Substitutions in a nanobody against a bacterial YCII-related protein

The target was a bacterial YCII-related domain-containing protein.

Target sequence: MAKQQFFLKLNPPRPTFMIDMTTEEKAVMQNHVAYWTSLLDDGTAIVFGPVSDPNGGYGVGVVSVDNEEHLKKIIENDPANGLNKYEFYTMRAIFK

Starting nanobody, numbered sequentially along the chain: QVQLAESGGGLVQAGGSLRLSCAASGRISALPMMGWFRQAPGKERDFVAGINWRGGKKYYADSVKGRFTITRDNYKNTLYLQMDSLKPEDTAVYYCKGVRFLPGSPIPESVWGQGTLVTVSS

This is the structural model for those sequences.
């Protein structure tokens, strides 16, 4: 069965989040990074990381999954979900 | 590695103005965001103002909006805080802060200056 790719954007709770995270928020984001690193290591994630957008930073990720149900589980299991807000879109990714 | 050093603090009467400078030893153009924080005696460091990578977006705490202006000069490698209409409640040690990403880490790290004291007398 062919894998489907999705682009994910993780929006911060406020525009200053990068510079004014609380200790608790920083701990959540550390767990978020560990989670996405495990997705990268098992081949589910193609790429992830922060984007330094002049209008406000955000996180991005690209995953290759079986279906949208699998994608929704990835989002639900992310420690950052709730503190940050996901949007996602289908993507035709080209990658090595 | 970026090191930050603040200057421009001092004693000023209420209603007066001061301009703080934050000189950097490395390129501040590589810092996605910079800002100013302040700490009054016995209190935590509070956010005052922030500015993004290109200086196009500026953010202010409600208590300083309309009175303080943050600017970022990448050519002079310096961050500024213009403080007008100063009040006694603005008395604090002011800290310059930058955030950066180390290679292989998507979590920003903080770089702080040593602080400069601002005292506003009635």
């Amino acid at each position: 069965m062919a894998k489907q790719q999705f682009f994910l954007k993780l929006n911060p709770p406020r525009p200053t989040f990068m510079i004014d995270m609380t200790t608790e928020e920083k701990a959540v984001m550390q767990n978020h990074v560990a989670y996405w690193t495990s997705l990268l290591d098992d081949g589910t994630a193609i790429v992830f990381g922060p984007v330094s957008d002049p209008n406000g930073g955000y996180g991005v990720g690209v995953v290759s999954v079986d279906n949208e149900e699998h994608l929704k589980k990835i989002i639900e299991n992310d420690p950052a979900n709730g503190l940050n807000k996901y949007e996602f879109y289908t993507m035709r990714a080209i990658f090595k | 590695q970026v090191q930050l050093a603040e200057s421009g603090g001092g004693l000023v009467q209420a209603g007066g103005s001061l301009r703080l400078s934050c000189a950097a030893s490395g390129r501040i153009s590589a810092l996605p965001m910079m800002g100013w924080f302040r700490q009054a005696p016995g209190k935590e460091r509070d956010f005052v103002a922030g500015i993004n990578w290109r200086g196009g977006k500026k953010y202010y705490a409600d208590s300083v909006k309309g009175r303080f202006t943050i600017t970022r000069d990448n050519y002079k490698n310096t961050l500024y805080l213009q403080m007008d209409s100063l009040k006694p409640e603005d008395t604090a040690v002011y800290y310059c802060k930058g955030v950066r990403f180390l290679p292989g880490s998507p979590i920003p790290e903080s770089v702080w200056g040593q602080g400069t004291l601002v005292t506003v007398s009635s």

All structures and binding outcomes here were computed, and none was measured.

In round 1, as a result of P32S+M33P+N52R+Y59R, much predicted affinity was lost. The binder's P32 had rested against target M18 and S52, M33 against T16 and I19, and Y59 against P15 and T16, while N52 had hydrogen-bonded to the backbone of target P54. The variant could not be placed reliably, so no single substitution could be blamed.

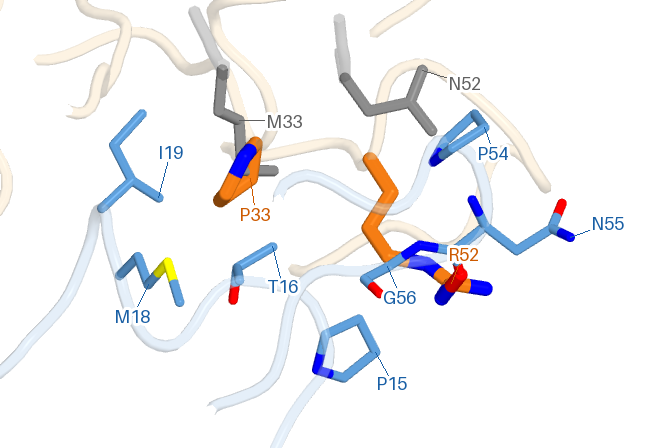
M33P and N52R near target T16, I19 and P54, with old side chains gray, new ones orange and target residues blue. Only one of the repeated predictions is pictured each time, with dashes for its possible hydrogen bonds; a bond that most other predictions lack is treated as absent in the text.

In round 2, the computed verdict on R54K+Y59S+V99T+F101Y was reduced binding. The binder's K54, T99 and Y101 kept their predecessors' partners, but S59 lost target P15 and only grazed T16. Removing that aromatic ring may have been costly, as may placing a polar threonine against the target's hydrophobic M18 and I19.

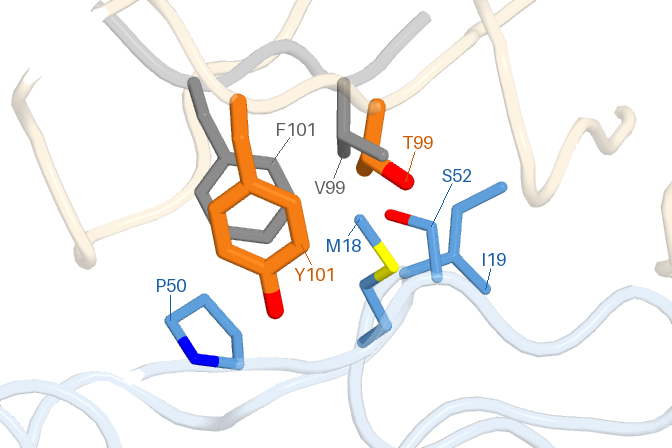
F101Y and V99T near target M18, I19 and P50.

In round 3, N52D+Y59V+I107L+P108E was a large predicted loss for binding, with no dependable pose. In CDR3, I107 had lain against target Q30 and V33, and P108 against M18 and M21. A charged glutamate would plausibly suit those methionines poorly, but the CDR2 contacts at positions 52 and 59 were also put at risk.

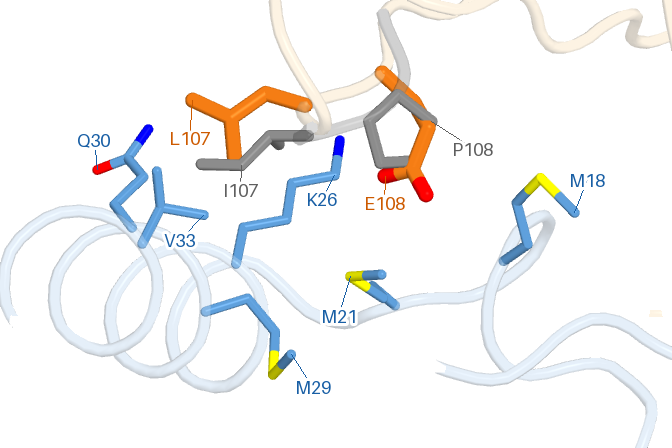
I107L and P108E near target M18, M21, Q30 and V33.

In round 4, the P32N+F101Y variant's affinity was estimated to be higher than the starting design's. In CDR1, N32 stayed against target M18 and formed a hydrogen bond to target S52, which proline's side chain could not offer. In CDR3, Y101 met target M18 and P50 as phenylalanine had. The new bond was a plausible explanation, though the substitutions were not separated. This variant became the incumbent.

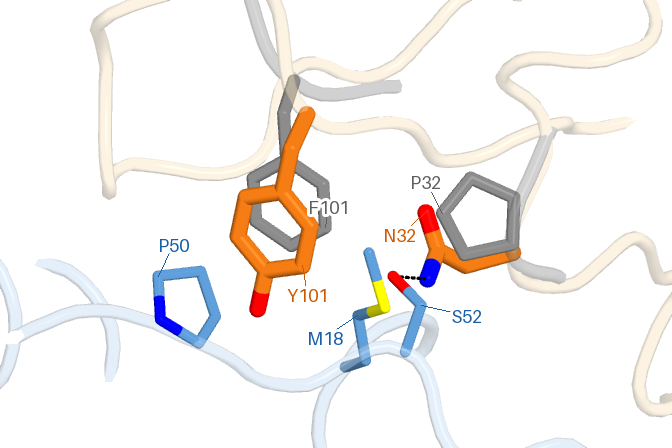
F101Y and P32N near target M18, P50 and S52.

In round 5, the model said G35M+Y59F greatly weakened the interface, and it found no convincing pose. The binder's G35 had just brushed target I19, so methionine may have had no room there. Y59F kept the ring that had met target P15 and T16 but removed its hydroxyl, a loss that could also have mattered.

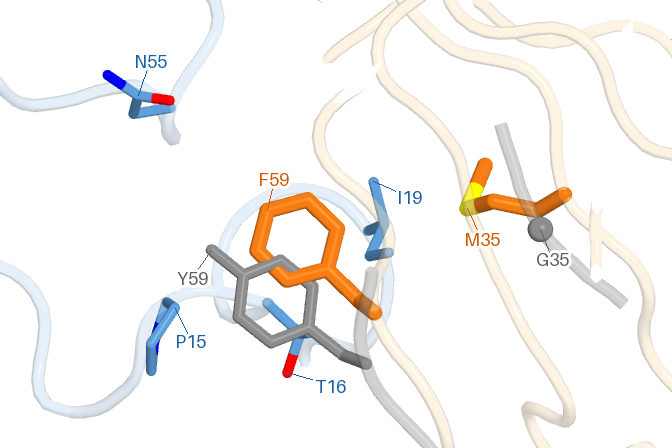
Y59F and G35M near target P15, T16 and I19.

In round 6, variant G35D+G55M was predicted to be strongly affinity-lowering. Its placement was again uncertain. Aspartate at binder position 35 would have brought bulk and charge beside the target's nonpolar I19. Methionine in CDR2 might also have disturbed the hydrogen bond between the backbones of binder G55 and target P54.

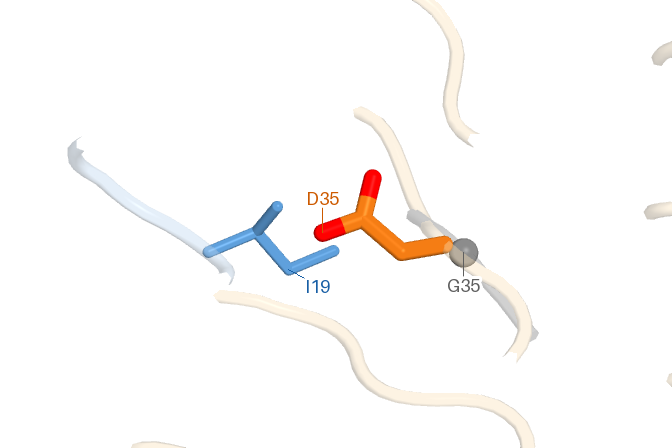
G35D near target I19, with the variant laid onto the earlier design's pose.

In round 7, as a result of I28L+G55S+P106A+E109S, predicted affinity was gained. The binder's S55 still hydrogen-bonded to the backbone of target P54 and now also nestled against that residue. A106 kept target V33 and P50 but gave up F48, while positions 28 and 109 made no lasting contact before or after. The closer fit around P54 may have helped, though no substitution was isolated. All four joined the incumbent.

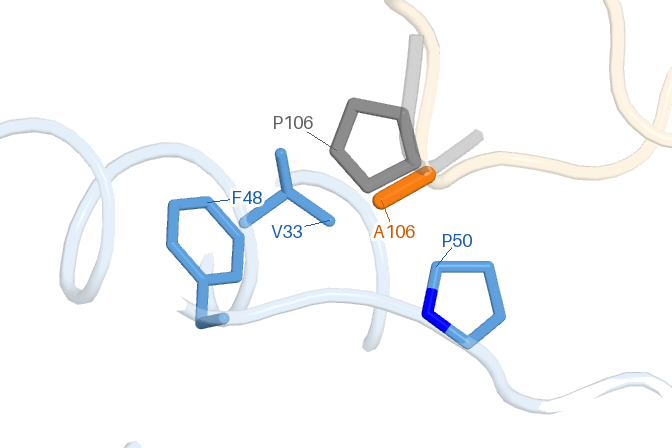
P106A near target V33, F48 and P50.

In round 8, the modelled verdict on V99Y+R100Y was reduced binding. The binder's Y99 still reached target M18 and I19, but Y100 lacked arginine's faint contact with M18. The binder's N32 and Y101 both lost M18 as well, suggesting that a ring in place of the compact valine had crowded its neighbours away.

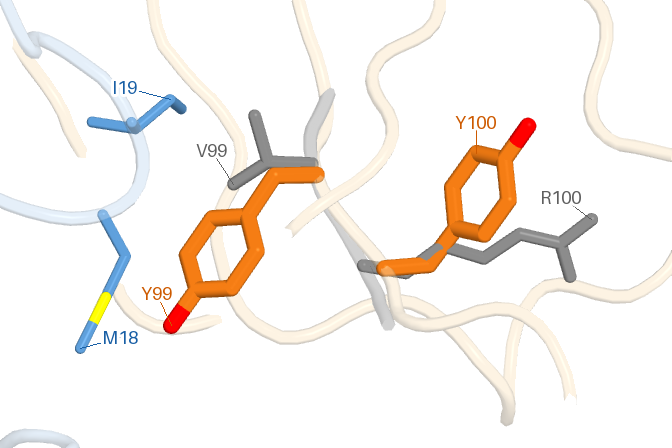
V99Y and R100Y near target M18 and I19.

In round 9, G35F+Y59H+V99Y+Y101P was a severe predicted loss for binding. With no trustworthy pose, only the old contacts offered clues. The substitutions added rings beside target I19, changed the side chain covering target P15 and T16, and removed the tyrosine bridging target M18 and P50. Any of these could have contributed.

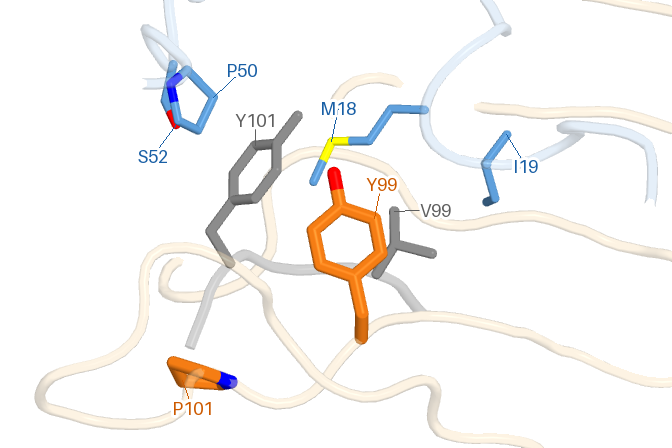
V99Y and Y101P near target M18, I19 and P50, with the variant laid onto the earlier design's pose.

In round 10, the S55R+I107D variant's affinity was estimated to be lower than the incumbent's. The binder's R55 touched target P54 but lacked the hydrogen bond to its backbone. I107 had spanned M29, Q30 and V33 on a target helix, whereas D107 reached only V33. A short, charged side chain seemed a poor match for that largely nonpolar surface.

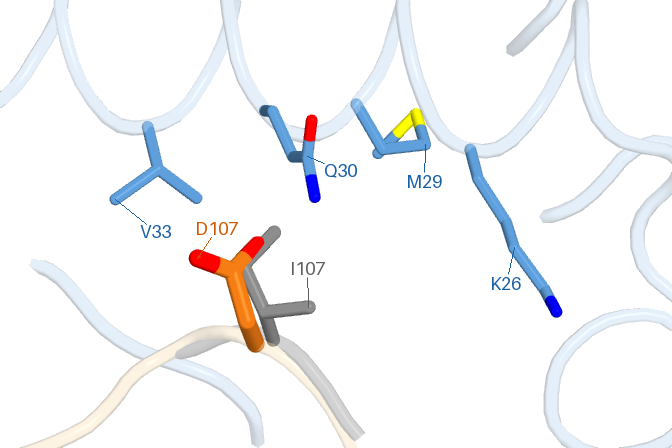
I107D near target M29, Q30 and V33.

In round 11, the model said N52G+Y101W+A106F+P108T weakened the interface sharply. The binder's W101 retained target M18 and P50, and F106 spread beyond V33 and P50 to target M29, H32, F48, G49 and G59. However, binder G52 let go of target P54, T108 lost target M21, and I107 lost target V33. The broad reach of one large side chain apparently did not offset the losses around it.

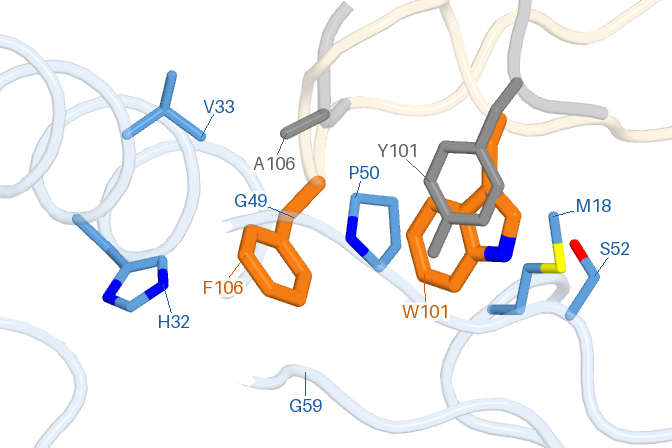
A106F and Y101W near target M18, H32, V33 and P50.

In round 12, variant Y101Q+A106V was computed to be heavily affinity-lowering. The binder's Q101 kept target P50 but lost M18, while V106 added target F48. Further along CDR3, I107 lost target Q30 and P108 lost target M21. Removing the aromatic ring, enlarging residue 106, or both may have unseated the loop.

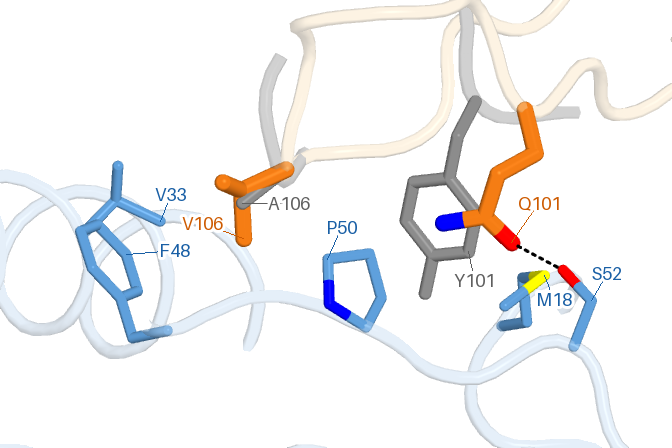
A106V and Y101Q near target M18, V33, F48 and P50.

In round 13, as a result of N32M+N52S+S55D+V99F, predicted affinity fell steeply. The binder's M32 touched target S52 without a hydrogen bond and lost M18. Binder positions 52 and 55 both lost their bonds to target P54, although binder R54 gained one to the backbone of target S52. F99 kept target M18 and I19, but Y101 lost M18, echoing the crowding suspected with tyrosine at 99.

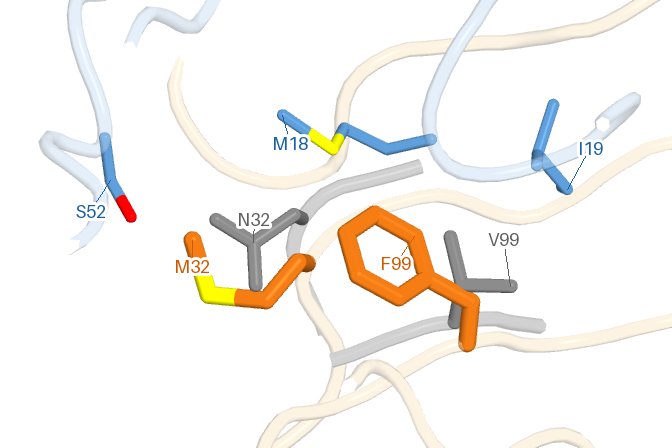
V99F and N32M near target M18, I19 and S52.

In round 14, the computed verdict on L31F+I107L was improved binding. The binder's residue 31 had no persistent target contact in either form, L107 covered target M29, Q30 and V33 as isoleucine had, and A106 lost target P50. These contacts did not explain the gain. Both substitutions passed into the incumbent.

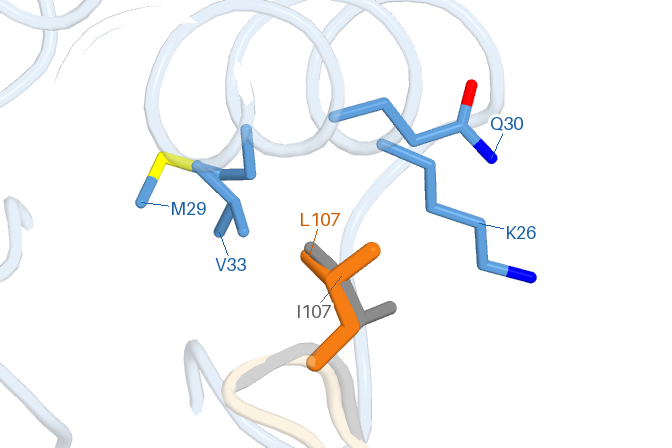
I107L near target M29, Q30 and V33.

In round 15, N52I+R100W was predicted to be roughly binding-neutral. The binder's I52 stayed against target P54 without asparagine's hydrogen bond, and binder M33 picked up target T16. Nonpolar contact may have compensated for the missing bond. W100 only skimmed target M18, as arginine had. The incumbent stayed.

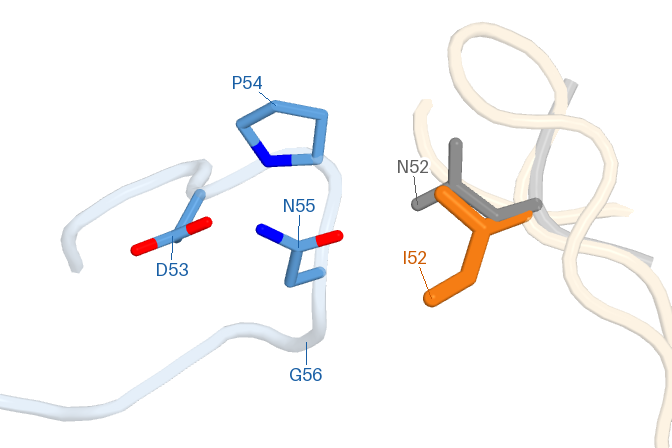
N52I near target P54 and N55.

In round 16, the N52I+W53I variant's affinity was estimated to be close to the incumbent's. Again the binder's I52 lay against target P54 without a hydrogen bond, and M33 gained target T16. Neither tryptophan nor isoleucine at binder position 53 held a steady contact, which may explain why that change was tolerated. Neither substitution was kept.

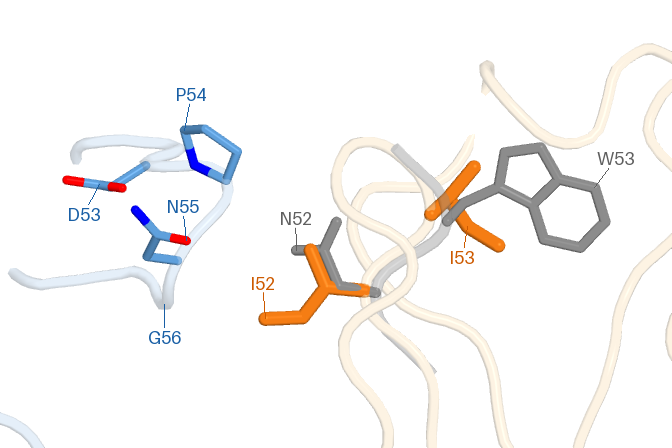
N52I and W53I near target D53, P54 and N55.

In round 17, the model said N52I+K58S left the interface about as strong as the incumbent's, and the pair was not adopted. Binder position 58 stayed clear of the target, while I52 and M33 behaved as before. Three similar outcomes with different partners suggested that the hydrogen bond from binder N52 was dispensable when contact with target P54 remained.

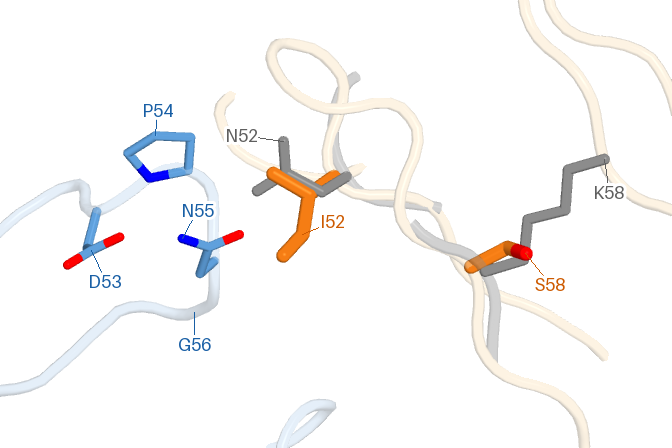
N52I and K58S near target D53, P54 and N55.

The best design was therefore that of round 14, carrying I28L+L31F+P32N+G55S+F101Y+P106A+I107L+E109S. Its interface was modelled with confidence, and it was predicted to bind far better than the start.

Final sequence: QVQLAESGGGLVQAGGSLRLSCAASGRLSAFNMMGWFRQAPGKERDFVAGINWRSGKKYYADSVKGRFTITRDNYKNTLYLQMDSLKPEDTAVYYCKGVRYLPGSALPSSVWGQGTLVTVSS

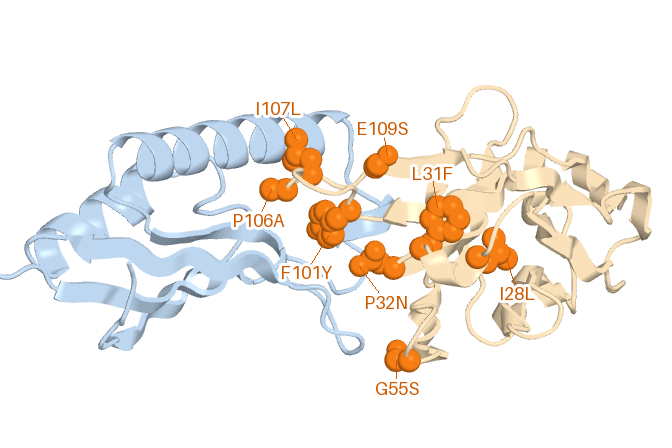
The whole final complex, with the target pale blue, the binder pale orange and side chains that differ from the start as orange spheres.

The predictions favored a close, mostly nonpolar fit around target M18 and I19. The binder supplied it with M33, framework F37 and F47 reaching neighbouring D20, a compact V99, an aromatic residue at 101 extending to target P50, and P108 extending to target M21. Binder K97 hydrogen-bonded to the backbone of I19, though it also sat near the like-charged target K26. Along the helix bearing target M29, Q30 and V33, the preferred pairing was a small residue at binder 106 and an aliphatic one at 107.

On the target's loops, the predictions favored binder N32 for its hydrogen bond to target S52, S55 for its bond to the backbone of target P54, asparagine or isoleucine at 52 to touch P54, and Y59 over target P15 and T16.

They disfavored variants that replaced binder G35 or Y59, put a ring at 99, removed the aromatic ring at 101, enlarged A106, or introduced charge at 55, 107 or 108. Those substitutions always came with others, so each warning remained an inference about the position.